Side-chain swaps in a minibinder for a PAS fold-4 domain-containing protein

The target is a PAS fold-4 domain-containing protein from Kiloniella.

Target sequence: MLEIGRDLEISINHPAIKGFLNLCDQARGKRQMSLDLIQSRPFVPYWSTLIVNRWHEDKQDFLYSFWGSKLSSIYGMDLTGKYILRGEFKSTEKVFWNAHKDVITDLNPVYLNTSIHWLNKEHQSFNAVIIPMERNDKITETIAYIAFDN

Starting design of the binder: MKNYKDKVEVEEIELEDGKKLFRIRATFKDGSKIEAFTFNEERKDKYVELFEEVIEEVKEEEQ

This is the structural model for those sequences.
Amino acid sequence: MLEIGRDLEISINHPAIKGFLNLCDQARGKRQMSLDLIQSRPFVPYWSTLIVNRWHEDKQDFLYSFWGSKLSSIYGMDLTGKYILRGEFKSTEKVFWNAHKDVITDLNPVYLNTSIHWLNKEHQSFNAVIIPMERNDKITETIAYIAFDN
Amino acid sequence: MKNYKDKVEVEEIELEDGKKLFRIRATFKDGSKIEAFTFNEERKDKYVELFEEVIEEVKEEEQ
Repeated sequence: MLEIGRDLEISINHPAIKGFLNLCDQARGKRQMSLDLIQSRPFVPYWSTLIVNRWHEDKQDFLYSFWGSKLSSIYGMDLTGKYILRGEFKSTEKVFWNAHKDVITDLNPVYLNTSIHWLNKEHQSFNAVIIPMERNDKITETIAYIAFDN
Repeated sequence: MKNYKDKVEVEEIELEDGKKLFRIRATFKDGSKIEAFTFNEERKDKYVELFEEVIEEVKEEEQ
């Protein structure tokens, strides 16, 4: 068993994170996740807290190309069309940038959990997993799924 | 520095299959935190450095 306990604060063992990853594994088989797969009907329940990012070589940064509607409601902003390194929380943005860069570089998931009042929501802790997404036979995009503790 | 209570901790968690999972946690004065989990030792070390930078940046912004 890969559980390290029943602590829901641990992203790897969070039931919603595990459920999302299991569904991804069923859909993709041996391939990486893709836009077509994440847009399919089994994933509809996950869209509201989903994020898609795309690496832009000329910017050396990740563009937010999809920002789930529940994230807009919770955080009061829609980051679609923005880059990760916005300059508001420089070091925290570097953590996200590096996590996304690691994912497209070594193709392994990254797990994050935070309760920092990033985006002015200090009472909103979350658990996140970031995985690679393939497009046109390249891995330059990521899918992040966010699970909240409520 | 003498009012500094923030810290970065690393916990090694041995799973039932023998794998080591690293939990990197930064805790801040207000009780908030950021955590990363990885099986990769290089990535663990990278996150320790980054989390220390986050602590210093938050501390400076609070000044």

Every structure and every binding outcome described here is computed; nothing has been measured.

Round 1 makes three swaps together, D30N, R43Q and E57L, and predicted affinity is lower than for the parent sequence, here the starting design, which is kept. Arg43, on the binder's first helix, forms salt bridges with the target's Asp102 and Asp106; Gln43 keeps only a hydrogen bond to Asp106. Further along that helix, Glu57 hydrogen-bonds to the target's Lys90 and Ser91, whereas Leu57 only packs against Ser91 and Lys94. In a loop, Asn30 gains a backbone hydrogen bond to the target's His117. A neutral side chain cannot pair with the two aspartates as arginine does, which may contribute, but the three swaps are not separated.

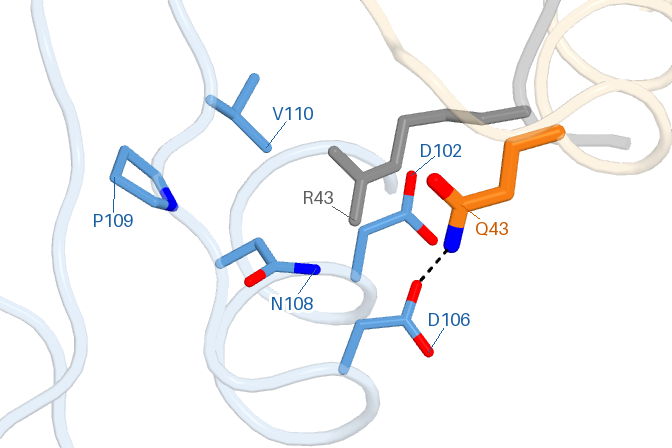
Close-up of R43Q, with the old side chain in gray, the new one in orange, and the target's Asp102, Asp106, Asn108, Pro109 and Val110 in blue. These views use one predicted model apiece and draw its polar contacts as dashes; the discussion ignores those that don't recur across predictions.

Round 2 tests a single swap, A36V, on the binder's third strand. Predicted affinity is higher, and Val36 is carried forward. Ala36 only grazes the target's Tyr111 and Leu112, while Val36 makes real contact with Leu112. Nearby, the binder's Ile34 also reaches Val95 of the target, although Glu57 loses contact with Ser91. The likely reason is the extra nonpolar surface that valine offers to a nonpolar neighbor.

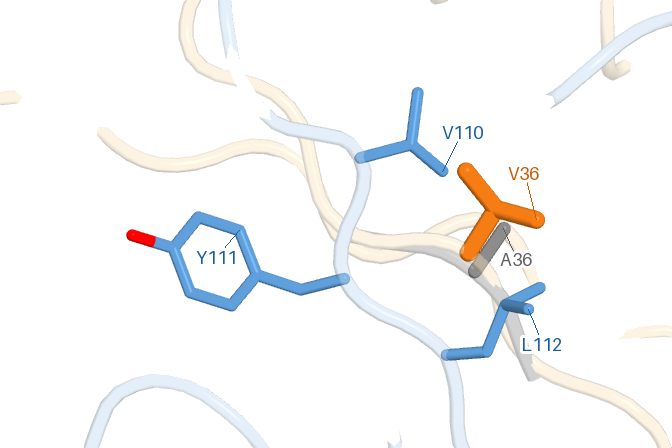
Close-up of A36V, with the target's Val110, Tyr111 and Leu112.

Round 3 turns to the same strand with K33F, and predicted affinity is essentially unchanged, so the parent sequence keeps Lys33. The lysine side chain hydrogen-bonds to the target's Asn113. Phe33 gives that up and instead lies against Asn113, Thr114 and Ser115. The binder's backbone at this position holds Thr114 and Ser115 in both versions, which may be why the side chain matters little.

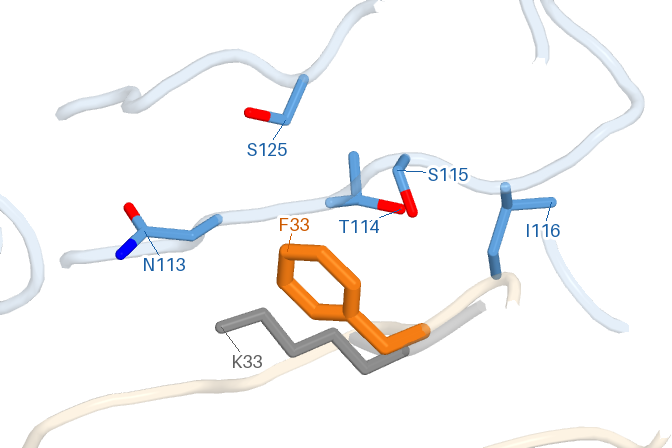
Close-up of K33F, with the target's Asn113, Thr114, Ser115, Ile116 and Ser125.

Round 4 combines K19R, F22W and K33T. Predicted affinity is higher, and all three swaps enter the parent sequence. Positions 19 and 22, on the second strand, have no steady contact with the target before or after. Thr33 loses the lysine's hydrogen bond to Asn113 but keeps the backbone bonds to Thr114 and Ser115. Elsewhere, the binder's Glu11 gains a salt bridge with the target's Arg6, and Glu57 packs against Ser91 again. These contacts do not show which swap helps, or whether the gain needs all three.

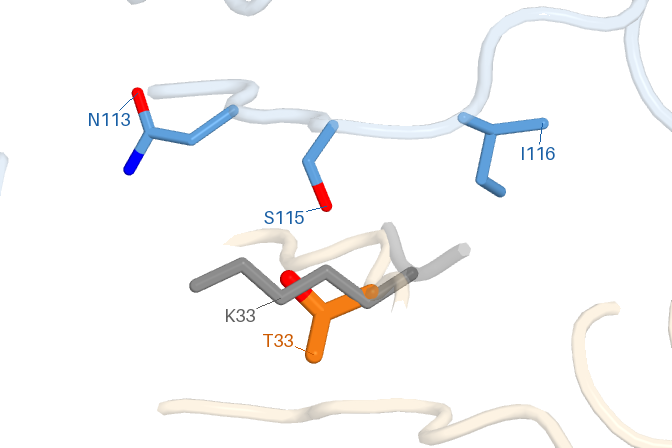
Close-up of K33T, with the target's Asn113, Ser115 and Ile116.

Round 5 shortens an acidic side chain in a binder loop, E16D, with no real change in predicted affinity; Glu16 stays. Glu16 lies near the target's Asp7, a pairing of like charges, and Asp16 no longer comes close to it. The binder's Arg23 also gains a hydrogen bond to the backbone of the target's Glu9. Relief of a mild repulsion might have been expected to help, but the prediction shows no such benefit.

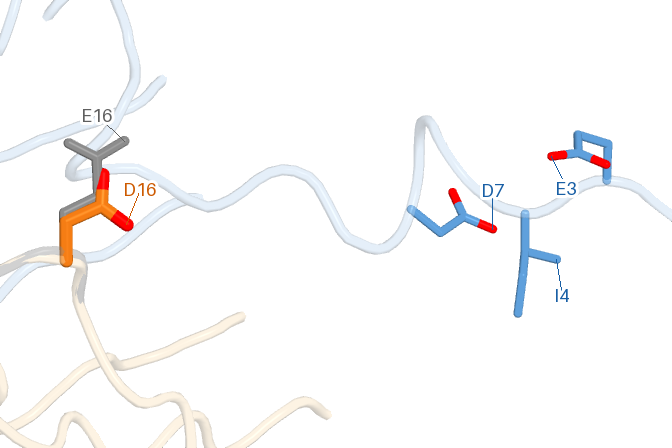
Close-up of E16D, with the target's Glu3, Ile4 and Asp7.

Round 6 brings in E35T on the third strand with F51V and V54N on the helix. Predicted affinity is much lower, and none of the three is kept. Glu35 hydrogen-bonds to the target's Asn113 through both backbone and side chain; Thr35 retains the backbone pairing and packs there, but loses the side-chain bond. Phe51 rests on the target's Val95 and Val54 on Ser91, and neither replacement holds a steady contact. Less nonpolar surface on the helix is a plausible cause, though the share of each swap is unknown.

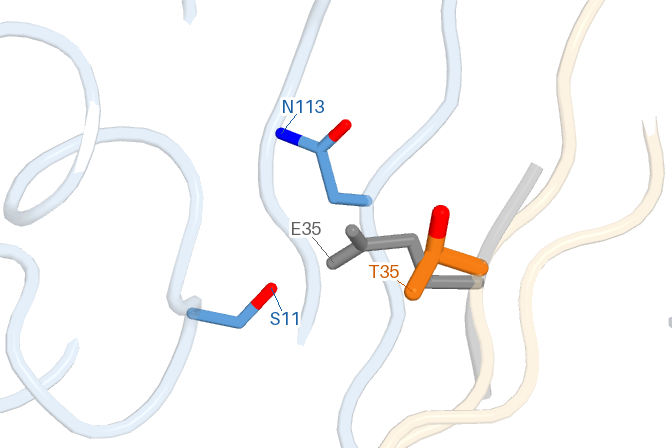
Close-up of E35T, with the target's Ser11 and Asn113.

Round 7 introduces F28L, S32N and N40Y at once, and the result is lower predicted affinity, leaving the parent sequence as it was. Position 28, on the second strand, has no steady contact either way. On the third strand, Ser32 packs against the target's Ile116, while Asn32 only skims that region. In the loop before the helix, Asn40 hydrogen-bonds to Asp106, whereas Tyr40 moves to Asn108. The binder's Arg43 also loses its salt bridge with Asp102, and that lost charge pairing may be part of the cost.

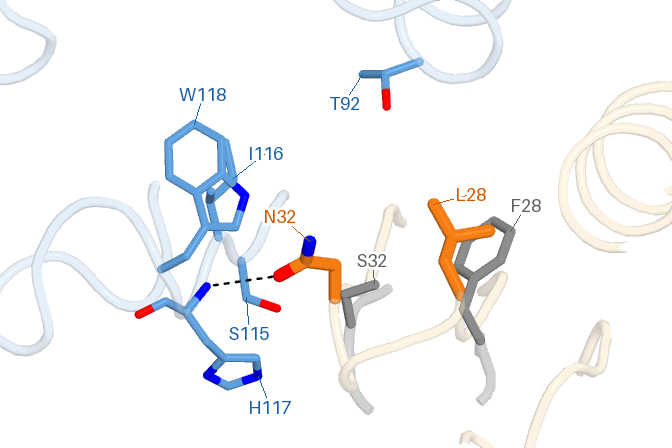
Close-up of S32N and F28L, the old binder laid onto the new pose, with the target's Thr92, Ser115, Ile116, His117 and Trp118.

Round 8 joins F28E, E35S and E53Y; predicted affinity is again lower, and the parent sequence stands. Glu28, like Phe28, has no steady contact. Ser35 keeps the backbone pairing with the target's Asn113 but not the side-chain hydrogen bond. On the helix, Glu53 forms a salt bridge with Lys94, which Tyr53 hardly meets. Since tyrosine is uncharged, the loss of that ion pair may count against the trio, but no single swap can be blamed.

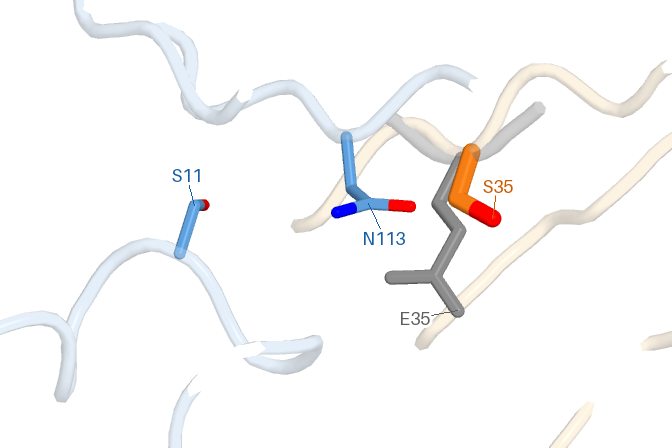
Close-up of E35S, with the target's Ser11 and Asn113.

Round 9 applies F37W, F39M and E57Q, and predicted affinity is lower, so all three are dropped. Phe37, on the third strand, packs against the target's Ile10 and Tyr111. Trp37 keeps only the backbone pairing with Tyr111. Phe39, in the following loop, lies on Pro109, and Met39 has no steady contact. Gln57 still reaches Ser91 and adds a hydrogen bond to Lys94. The missing aromatic contacts at 37 and 39 are the likelier source of the drop, though the two cannot be told apart.

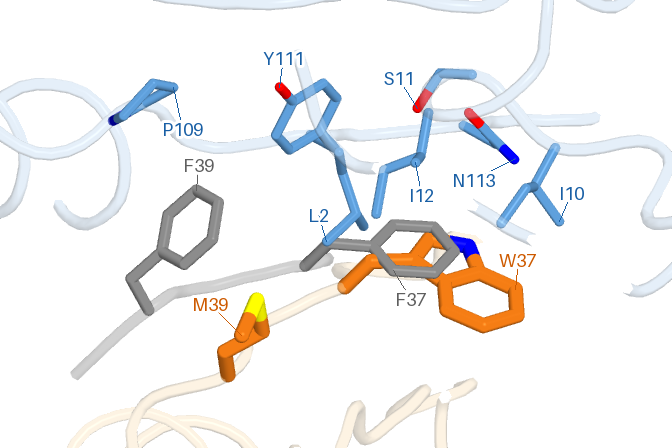
Close-up of F37W and F39M, with the target's Leu2, Ile10, Ser11, Ile12, Pro109, Tyr111 and Asn113.

Round 10 pairs F28M and S32N with a third swap, E35Y. Predicted affinity is much lower, and the parent sequence is retained. Met28 makes no steady contact, and Asn32 still packs against the target's Ile116 as Ser32 does. Tyr35 packs against Asn113 and keeps the backbone pairing there, but the glutamate's side-chain hydrogen bond is gone. That loss may matter, yet it seems small beside so large a drop, which the contacts do not fully explain.

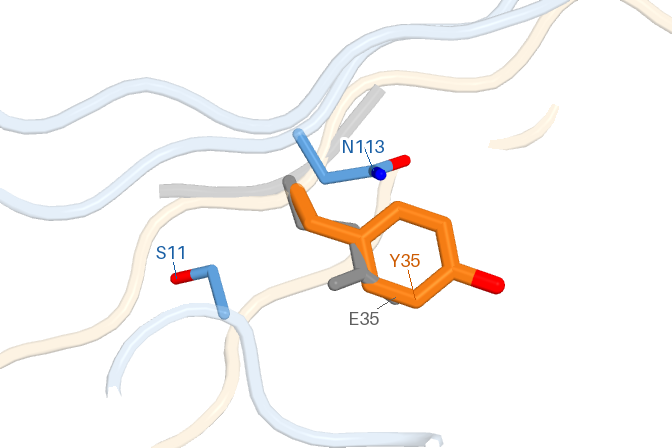
Close-up of E35Y, with the target's Ser11 and Asn113.

Round 11 puts D30H, Y47K and E53R into the binder together, and predicted affinity is much lower; none is carried forward. His30 gains packing against the target's His117. On the helix, Tyr47 hydrogen-bonds to the backbone of Asn98 and Ala99 and to Asp102, and it packs on Asn98. Lys47 instead forms a salt bridge with Asp102 and a hydrogen bond to Asn98, while the neighboring Lys46 loses its own salt bridge with Asp102. Arg53 no longer pairs with Lys94, as expected for two positive charges.

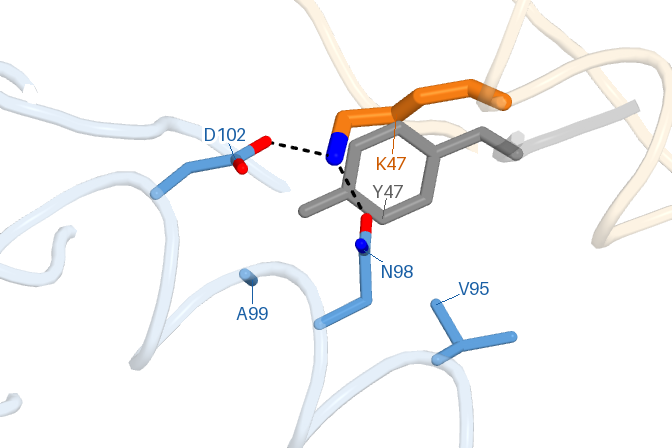
Close-up of Y47K, with the target's Val95, Asn98, Ala99 and Asp102.

Round 12 isolates one helix position with F51W. Predicted affinity is much lower, and Phe51 remains. Trp51 still packs against the target's Val95, so the direct contact survives, but its neighbors suffer: Tyr47 loses a hydrogen bond to the backbone of Ala99, Leu50 comes off Val95, and Glu53 loses its salt bridge with Lys94. The larger ring system probably fits less well here than phenylalanine.

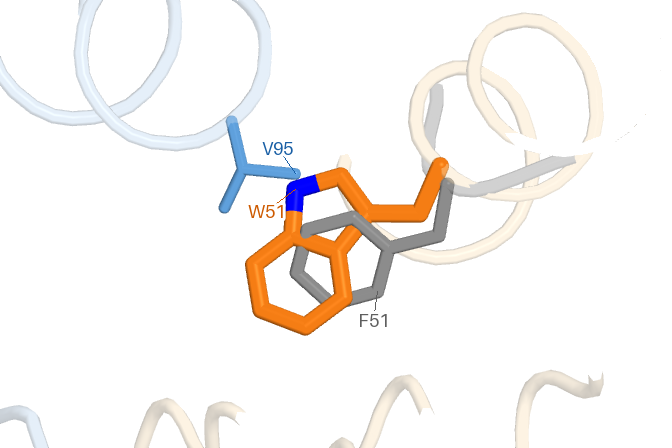
Close-up of F51W, the old binder laid onto the new pose, with the target's Val95.

Round 13 trims a side chain on the binder's first strand, L15A, and predicted affinity is lower, so Leu15 is kept. The leucine has only marginal contact with the target's Ile10 and Ile12, and Ala15 has none that lasts. The binder's Ile13 also loses its packing on Ile10. Even a lightly used leucine may contribute nonpolar surface that alanine is too small to supply.

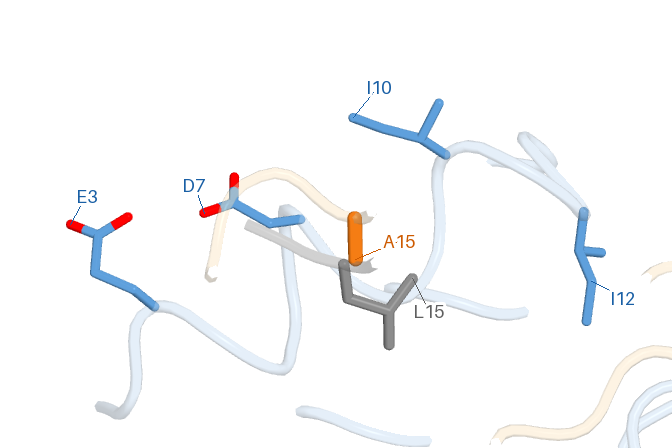
Close-up of L15A, with the target's Glu3, Asp7, Ile10 and Ile12.

Round 14 returns to the helix with Y47R alone. Predicted affinity is much lower, and Tyr47 stays in the parent sequence. Arg47 packs on the target's Asn98 and gains a salt bridge with Asp102, but the tyrosine's hydrogen bonds to the backbone of Asn98 and Ala99 disappear. Lys46 again loses its salt bridge with Asp102. A second positive charge may simply compete with Lys46 for the same aspartate, so the new ion pair brings little net gain.

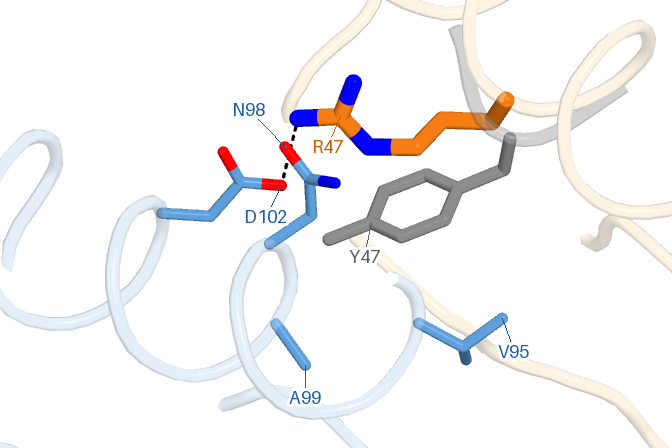
Close-up of Y47R, with the target's Val95, Asn98, Ala99 and Asp102.

Round 15 examines F28W by itself, on the second strand. It gives lower predicted affinity, and Phe28 is retained. Phe28 has no steady contact in the parent sequence, and Trp28 merely grazes the target's Thr92. A backbone hydrogen bond from the binder's Asp30 to His117 appears, and Glu16 moves away from Asp7. Neither change accounts for the drop, which the contacts leave unexplained.

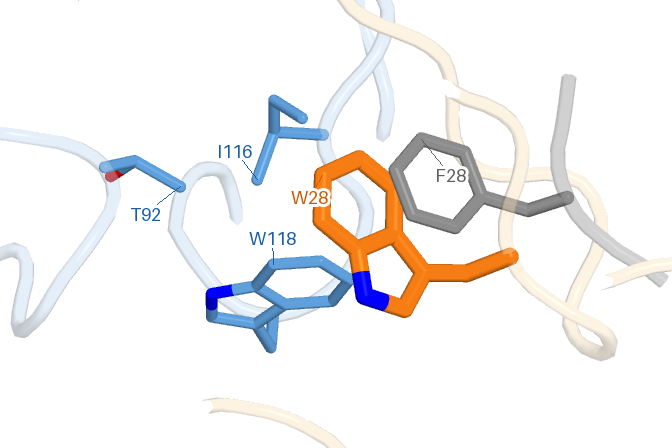
Close-up of F28W, with the target's Thr92, Ile116 and Trp118.

Round 16 combines D6E, E12L and I34M, and predicted affinity is higher; all three join the parent sequence. Position 6, in a loop, has no steady contact before or after. Glu12, on the first strand, only brushes the target's Arg6, and Leu12 has no lasting contact. The clearest change is on the third strand, where Ile34 packs against Ile116 but Met34 touches Val95, Phe96, Thr114 and Ile116. Methionine's long nonpolar side chain suits that mostly nonpolar patch, though its share of the gain is not isolated.

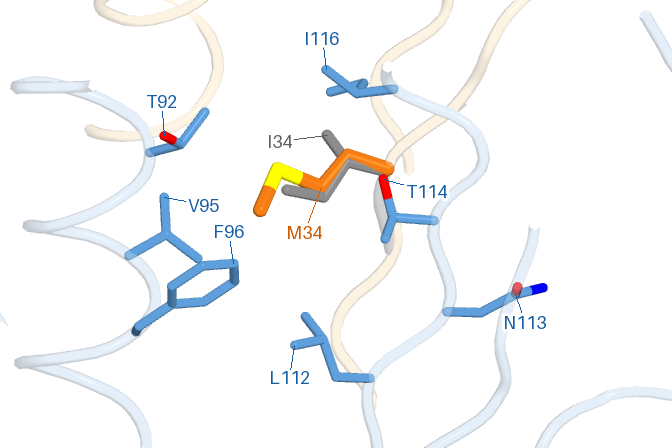
Close-up of I34M, with the target's Thr92, Val95, Phe96, Leu112, Asn113, Thr114 and Ile116.

Round 17 reverses a charge on the first strand with E11K. Predicted affinity is about the same, so Glu11 is kept. In the parent sequence Glu11 has no steady contact, while Lys11 packs against the target's Glu3 and forms a salt bridge with it. Opposite charges explain the new pairing, but the contacts do not say why it adds nothing to the prediction.

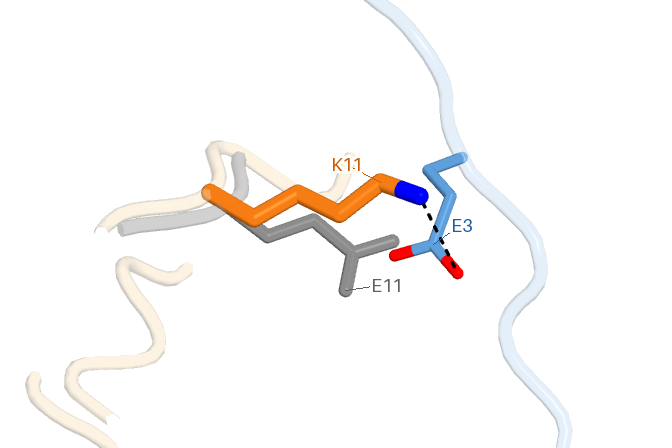
Close-up of E11K, with the target's Glu3.

The best design overall is therefore the parent sequence left by round 16. It carries D6E, E12L, K19R, F22W, K33T, I34M and A36V, and its predicted affinity is much higher than that of the starting design.

Sequence of the best design: MKNYKEKVEVELIELEDGRKLWRIRATFKDGSTMEVFTFNEERKDKYVELFEEVIEEVKEEEQ

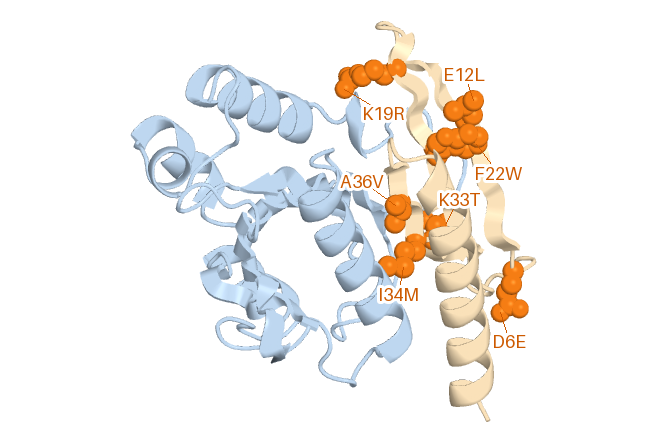
The whole final complex, with the target in pale blue, the binder in pale orange, and the side chains that differ from the start shown as orange spheres.

Taken together, the predictions favor a binder that meets this target with a nonpolar strand face and a helix mixing aromatic, nonpolar and charged side chains. On the helix, position 51 wants phenylalanine against Val95: tryptophan alone is costly, and valine appears only in a poor combination. Position 47 wants tyrosine, which reaches Asn98, Ala99 and Asp102; arginine alone is much worse, and lysine fares no better in company. Arg43 suits the acidic pair Asp102 and Asp106, and Glu53 suits Lys94, but their replacements were only tried alongside other swaps. The same doubt applies to Glu57, which reaches Ser91.

On the third strand, valine is favored over alanine at 36, although its contact with Leu112 comes and goes in later models. Position 33 tolerates varied side chains, probably because its backbone does the holding. A long, flexible nonpolar residue at 34 looks promising beside Val95, Phe96 and Ile116. Glu35, facing Asn113, and the aromatic residues at 37 and 39, near Ile10, Tyr111 and Pro109, are best left alone, with the caution that none was tested singly. On the other strands, leucine is preferred to alanine at 15 and phenylalanine to tryptophan at 28. The main things to avoid are extra positive charge at 47, extra bulk at 51, and the assumption that a new salt bridge, as at 11 or 47, must raise predicted affinity.